# Substitutions in a minibinder against a bacterial thiaminase-2/PQQC domain-containing protein

The target was a bacterial thiaminase-2/PQQC domain-containing protein.

Target sequence: MTPAIPSATLIANPLATMIRAGDLTPEALCPLPQHLDELVSANFASATLMLQRHRGSPLASFYKGNVAVEQEAHQLLTPLLQAFKLTRDGSASFDALALAYPGLIARIAVSGTPWDYPVAFLHLCRPSTLNYLQLHEALSATGAFSELELEHFAFFGHIEDEEIATVQQLVTDAPADALGRAYALAQQLATLEQVFWERMVVLCTAKGATSDRPS

Starting binder sequence: GTEAQIERALERALPYFPESVHDFVKKEFRELGRQYPGYKFDLTVDRLDEYDSRATIELRPPRPGDPDD

Predicted structure:
């Protein structure tokens, strides 16, 4: 039985690339914290359900950690929301394609196996870390945001080898067919995470690149 | 070999990433190459993207018919 390794993909983040190029004003970035807050709120609910469903499994420690991470992710966004004068009052509307990513995580939370999300973590953790590292660097370079306002990106722009190895150890004994199913979901999640960043480019570009002048 | 493939892919891909993340990209890809010897790199650069260009580095299992590089 071949141990499953999903494809590992590292992507230059398109929003970060535009920010580094000077192609967006900081004010145009409002859709980013708005959608990140909704993404993290949805993922916290999913993490809670996954822990509830799988706390009796050998993977319980992963799920407990996941809830804690999503809770902290939500808290760390507060200064960035304040910088954009955004409130969590439920009045915002969201891009449907951007929310497909947390939507698939919610499906995994409802009907997934204990193996699905830890295996997805192993596939996604490096590309996701690189996305947040690129955003942290690009946003810092604008000079428009304090360190506190960017803490969400700094927190997720780093991952320890020991964390990855711990999750690898937890999934060592997964049945091969469970790994195959989890790998397929992980690839779908990787695709949808990329869509999230592409939608951020579209939304931020529409907000910042709209010309009010005849040209 | 795999090490040579990784270094060639990195040389072509790194200019699309900010210098501040180069160490991360190098470390993670080299580590994956050590964990999965014989895997192949695919580098895709999309220069028709309205946001300049996008580099995607994928490490995948070998397939029959892959070059012996």
């Amino acid at each position: 039985m071949t141990p499953a390794i999903p494809s590992a993909t590292l992507i230059a983040n398109p929003l970060a690339t535009m920010i580094r190029a000077g192609d967006l004003t900081p004010e145009a970035l409002c859709p980013l914290p708005q959608h990140l807050d909704e993404l993290v709120s949805a993922n916290f609910a999913s993490a809670t359900l996954m822990l509830q469903r799988h706390r009796g499994s050998p993977l319980a420690s992963f799920y407990k950690g996941n809830v804690a991470v999503e809770q902290e992710a939500h808290q760390l966004l507060t200064p960035l929301l304040q910088a954009f004068k955004l409130t969590r009052d439920g009045s915002a509307s969201f891009d449907a394609l951007a929310l497909a990513y947390p939507g698939l995580i919610a499906r995994i939370a409802v009907s997934g196996t204990p193996w699905d999300y830890p295996v997805a973590f192993l596939h996604l953790c490096r590309p996701s870390t690189l996305n947040y590292l690129q955003l942290h660097e690009a946003l810092s370079a604008t000079g428009a945001f304090s360190e506190l306002e960017l803490e969400h990106f700094a927190f997720f722009g780093h991952i320890e080898d020991e964390e990855i190895a711990t999750v690898q150890q937890l999934v060592t004994d997964a049945p091969a067919d469970a790994l195959g199913r989890a790998y397929a979901l992980a690839q779908q999640l990787a695709t949808l995470e990329q869509v999230f960043w592409e939608r951020m480019v579209v939304l931020c570009t529409a907000k910042g690149a709209t010309s009010d002048r005849p040209s | 070999g795999t090490e040579a493939q990784i270094e060639r892919a990195l040389e072509r891909a790194l200019p699309y990433f900010p210098e501040s993340v180069h160490d991360f990209v190098k470390k993670e890809f080299r580590e994956l190459g050590r964990q999965y010897p014989g895997y192949k790199f695919d580098l895709t650069v999309d220069r028709l993207d309205e946001y300049d260009s996008r580099a995607t580095i994928e490490l995948r299992p070998p397939r029959p018919g892959d070059p012996d590089d």

All structures and outcomes below were predicted computationally, and none was tested by experiment.

## The pairing strand and the second helix

Following I57L, in the binder's second strand, the complex was predicted to be more stable, and this mutant became the running best. Ile57 had formed a backbone hydrogen bond with target Leu10, whereas Leu57 paired with target Ala8 in a shifted pose. Binder Phe17 and Glu28 gained packing against target Leu10, and binder Tyr36 against target Pro6. The benefit may have come from this new strand register, since isoleucine and leucine are similarly hydrophobic.

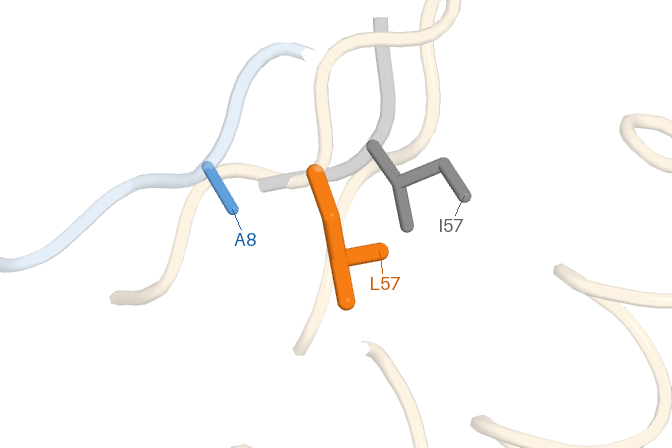
I57L near target Ala8, with the old binder superposed on the new pose, the old side chain gray, the new one orange and target residues blue. These views use one predicted model apiece and draw its polar contacts as dashes; the text counts only contacts that most of the models share.

The predicted affinity of E28V, in the second helix, came out behind the running best, and the mutant was set aside. Valine kept the glutamate's packing against target Leu10 and Arg126 but could not form its salt bridge to Arg126. The binder also moved, and its Tyr51 lost contact with target Pro14, Thr17 and Met18. Either loss could have contributed.

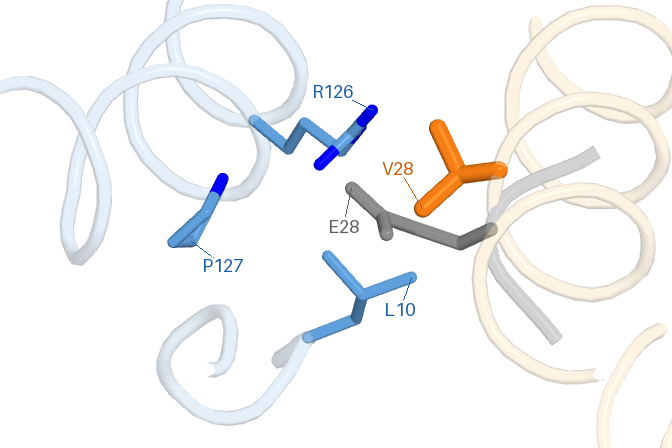
E28V beside target Leu10, Arg126 and Pro127.

Modelled binding remained comparable after K27E, in the same helix, and the substitution was not kept. Lys27 had formed a salt bridge with target Asp161, while glutamate found no lasting partner. That ion pair apparently contributed little.

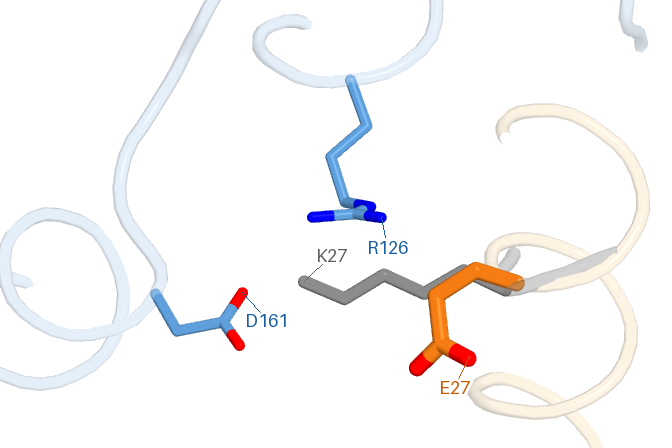
K27E with target Arg126 and Asp161.

## The second strand and the interface loops

D52R, in the second strand, gave parity in predicted affinity and was not retained. Asp52 had rested against target Pro14, close to the like charge of target Glu198. Arginine kept the packing and formed a salt bridge with Glu198, but binder Arg54 lost its hydrogen bond and packing with target Gln194. Gains and losses may have offset one another.

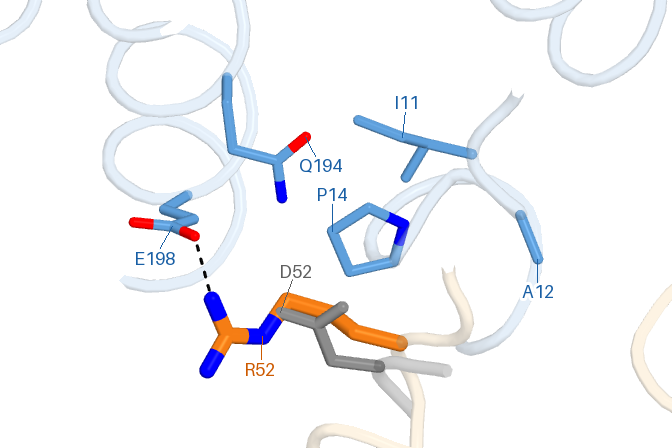
D52R among target Ile11, Ala12, Pro14, Gln194 and Glu198.

Once Y51N was introduced in the loop before that strand, the design became a weaker predicted binder, so tyrosine stayed. Tyr51 had lain against target Pro14, Thr17, Met18 and Asp23 and hydrogen-bonded to Asp23. Asparagine made no persistent contact, and the pose changed. The small amide probably could not span the surface covered by the ring.

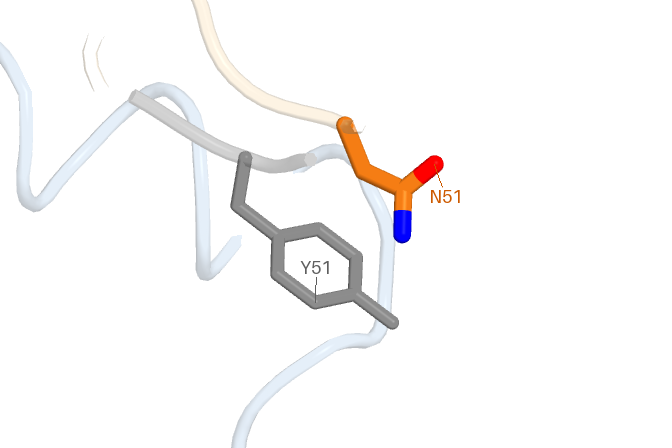
Y51N, with the old binder superposed on the new pose and no target residue near enough to draw.

Predicted affinity went down for Y36S, in the loop after the second helix, and the running best stood. Tyr36 had packed against target Pro6, whereas serine held no contact and the binder repositioned. Aromatic rings pack well against proline, and this pair may have helped to hold the pose.

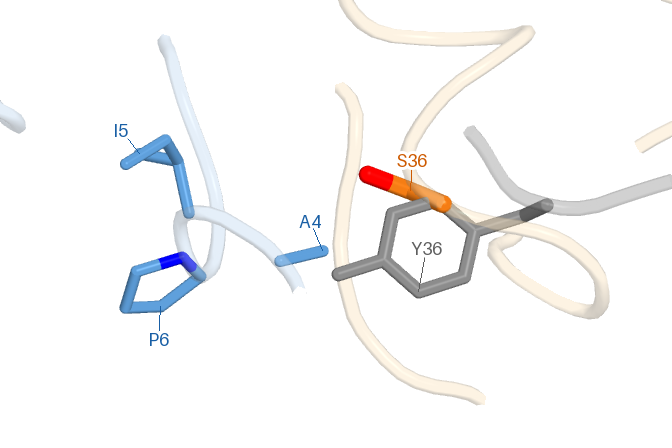
Y36S near target Ala4, Ile5 and Pro6.

Following A55L, in the second strand, the modelled complex was about equally stable, and alanine was retained. Both residues formed a backbone hydrogen bond with target Leu10. Leucine added no packing of its own, which suggested that this position acted mainly through its backbone.

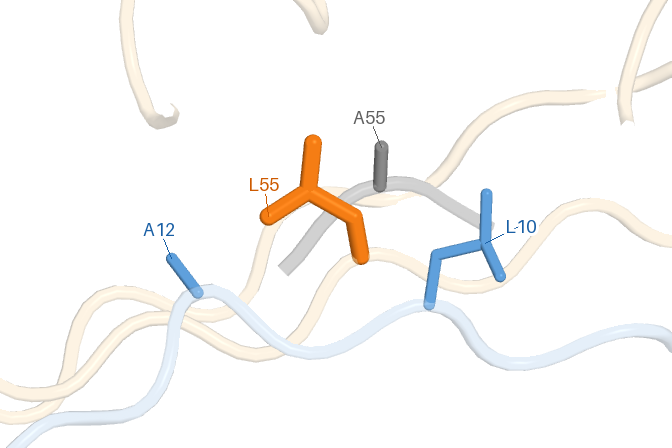
A55L with target Leu10 and Ala12.

The predicted affinity of D52S came out ahead, making it the running best. Serine preserved the contact with target Pro14 and removed the negative charge near target Glu198. Binder Leu32 gained packing against target Ala8, and the backbone of binder Tyr51 bonded to target Thr17, although binder Arg54 again lost target Gln194. Charge relief alone seemed insufficient, because arginine had also removed the repulsion without benefit. Serine's small size may have mattered too.

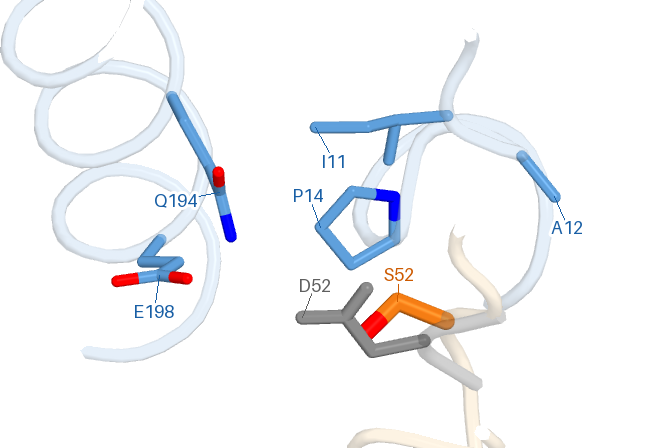
D52S among target Ile11, Ala12, Pro14, Gln194 and Glu198.

## The second helix and its preceding loop

After P18S, S20E and E28D together, computed binding remained comparable, and none was carried forward. In the loop, Ser18 only grazed target Arg20, against which proline had packed. Binder Glu20 gained a salt bridge to that arginine and kept serine's contact with target Glu137, but placed a like charge beside it. In the helix, Asp28 preserved the packing against target Leu10 and Arg126 and the salt bridge to the latter. The individual effects could not be separated.

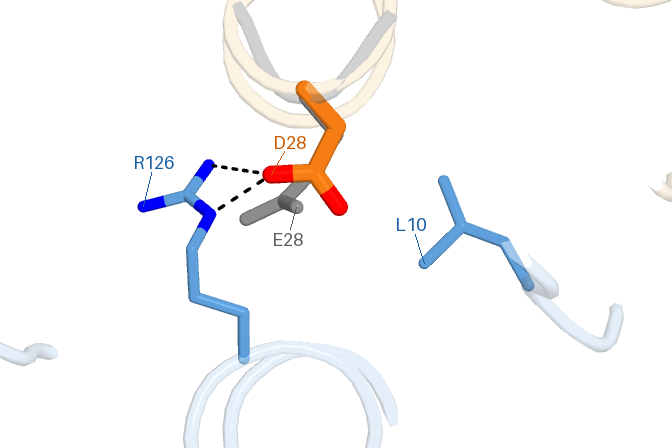
E28D beside target Leu10 and Arg126.

## Around the turn between the strands

S53Y, in the second strand, yielded parity in predicted affinity and was not adopted. Serine and tyrosine made the same backbone hydrogen bond with target Ala12, and the ring found no additional partner.

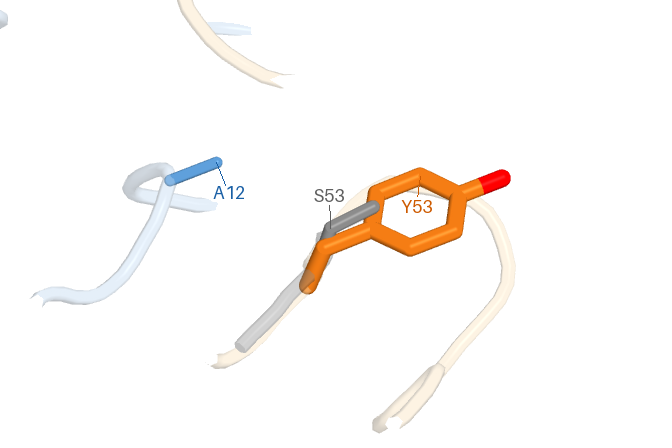
S53Y next to target Ala12.

Once D49S was introduced in the first strand, the design became a tighter predicted binder and the running best. Neither aspartate nor serine touched the target consistently, so the contacts did not explain the gain.

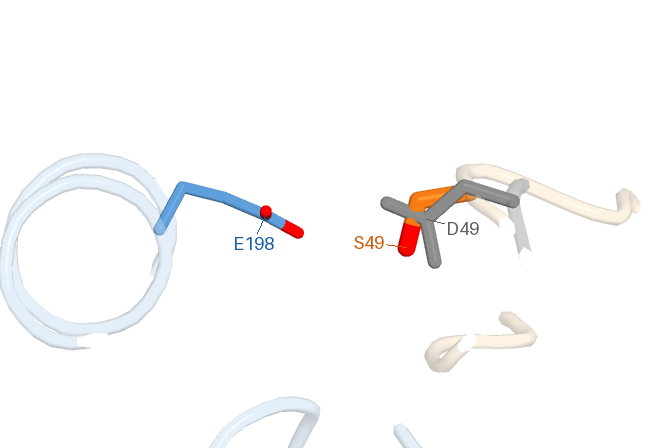
D49S with target Glu198.

Predicted affinity went down sharply for Y51I, which was discarded. Of the target residues contacted by this loop's tyrosine, isoleucine reached only Met18, and the hydrogen bonds to target Thr17 and Asp23 disappeared. The binder shifted, taking its Val25 and Glu28 off target Leu10. Hydrophobic character alone apparently could not replace the ring and its hydroxyl.

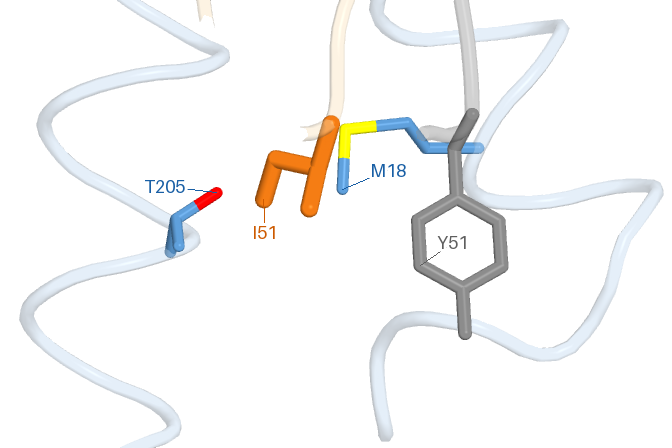
Y51I near target Met18 and Thr205, with the old binder superposed on the new pose.

Following Y51K, the complex was predicted to be much less stable, and tyrosine again stayed. Lysine merely brushed target Asp23, despite their opposite charges, and the tyrosine's packing and hydrogen bonds were lost as the pose moved. Taken with the asparagine and isoleucine mutants, this suggested that binder Tyr51 anchored the pose.

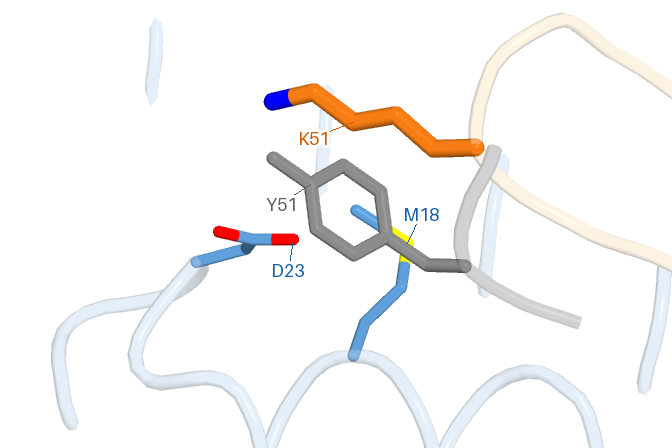
Y51K near target Met18 and Asp23, with the old binder superposed on the new pose.

## The helix face and the end of the second strand

Set against a running best that now carried D52S and D49S, the predicted affinity of E28V came out ahead, and it was kept. Valine again gave up the salt bridge to target Arg126 while packing against that residue and target Leu10. This time the pose held, binder Tyr51 kept its contacts, and binder Val25 gained packing against target Leu130. The earlier loss may therefore have reflected the displaced pose more than the missing salt bridge.

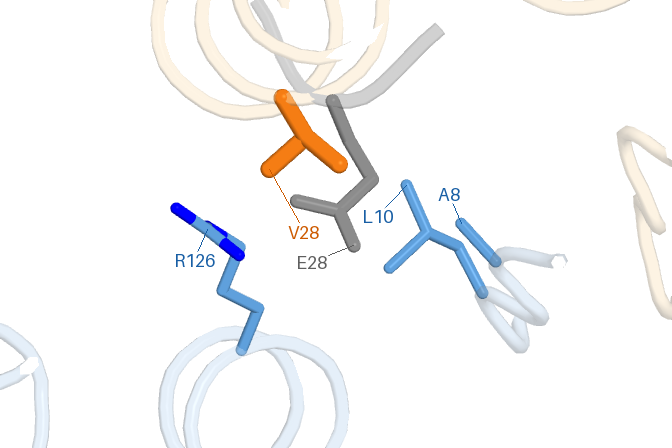
E28V with target Ala8, Leu10 and Arg126.

Modelled binding improved after L32F, L59A and R63T together, and all were retained. In the second helix, Leu32 had touched only target Ala8, whereas the broader phenylalanine covered target Pro6, Ser7 and Ala8. In the strand, Ala59 kept the backbone hydrogen bond with target Pro6 but lost leucine's packing there. Loop position 63 made no lasting contact before or after. Binder Phe29 also gained packing against target Ala8, binder Glu58 against target Ile5, and binder Glu31 formed a salt bridge with target Arg126. The wider packing plausibly helped, but no single substitution could be credited.

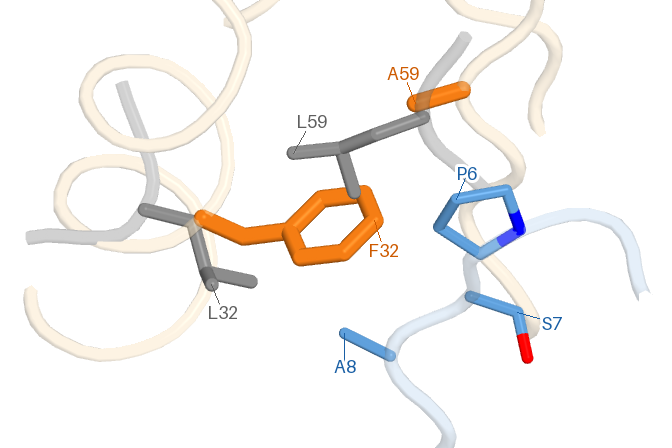
L32F and L59A along target Pro6, Ser7 and Ala8.

## The interface as a whole

The best design combined E28V, L32F, D49S, D52S, I57L, L59A and R63T. It was predicted to bind far better than the starting design, with a confidently modelled interface.

Final binder sequence: GTEAQIERALERALPYFPESVHDFVKKVFREFGRQYPGYKFDLTVDRLSEYSSRATLEARPPTPGDPDD

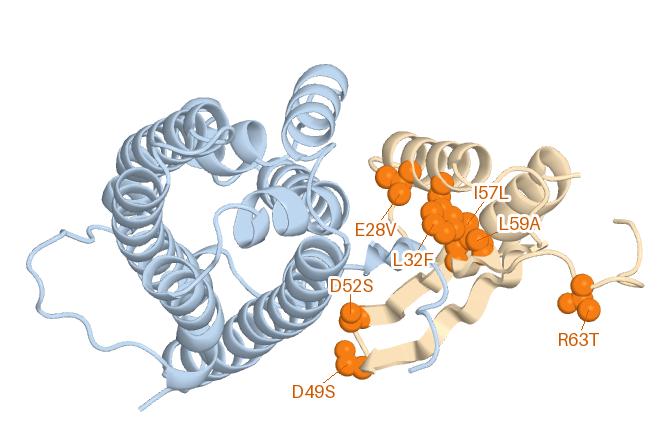
The final complex, with the target pale blue, the binder pale orange and side chains that differ from the start as orange spheres.

The predictions favored a binder strand paired with the target backbone from Pro6 to Ala12, through binder positions 53, 55, 57 and 59, with leucine preferred to isoleucine at 57. Larger side chains at 53 and 55 brought no benefit. Beside the strand, binder Phe17, Val21, Phe24, Val25, Val28, Phe29 and Phe32 formed a hydrophobic face over target Ala8, Leu10 and the helix around Leu130, although only 28 and 32 were varied.

The clearest preference was for tyrosine at binder position 51, where it supplied both ring packing and a hydrogen bond to target Asp23. The models also favored tyrosine at 36 and serine over aspartate at 49 and 52, while valine at 28 helped only in the background containing both serines. Individual salt bridges were poor guides to predicted affinity. The changes to avoid were asparagine, isoleucine or lysine at 51 and serine at 36, each of which removed an aromatic contact and displaced the modelled binder.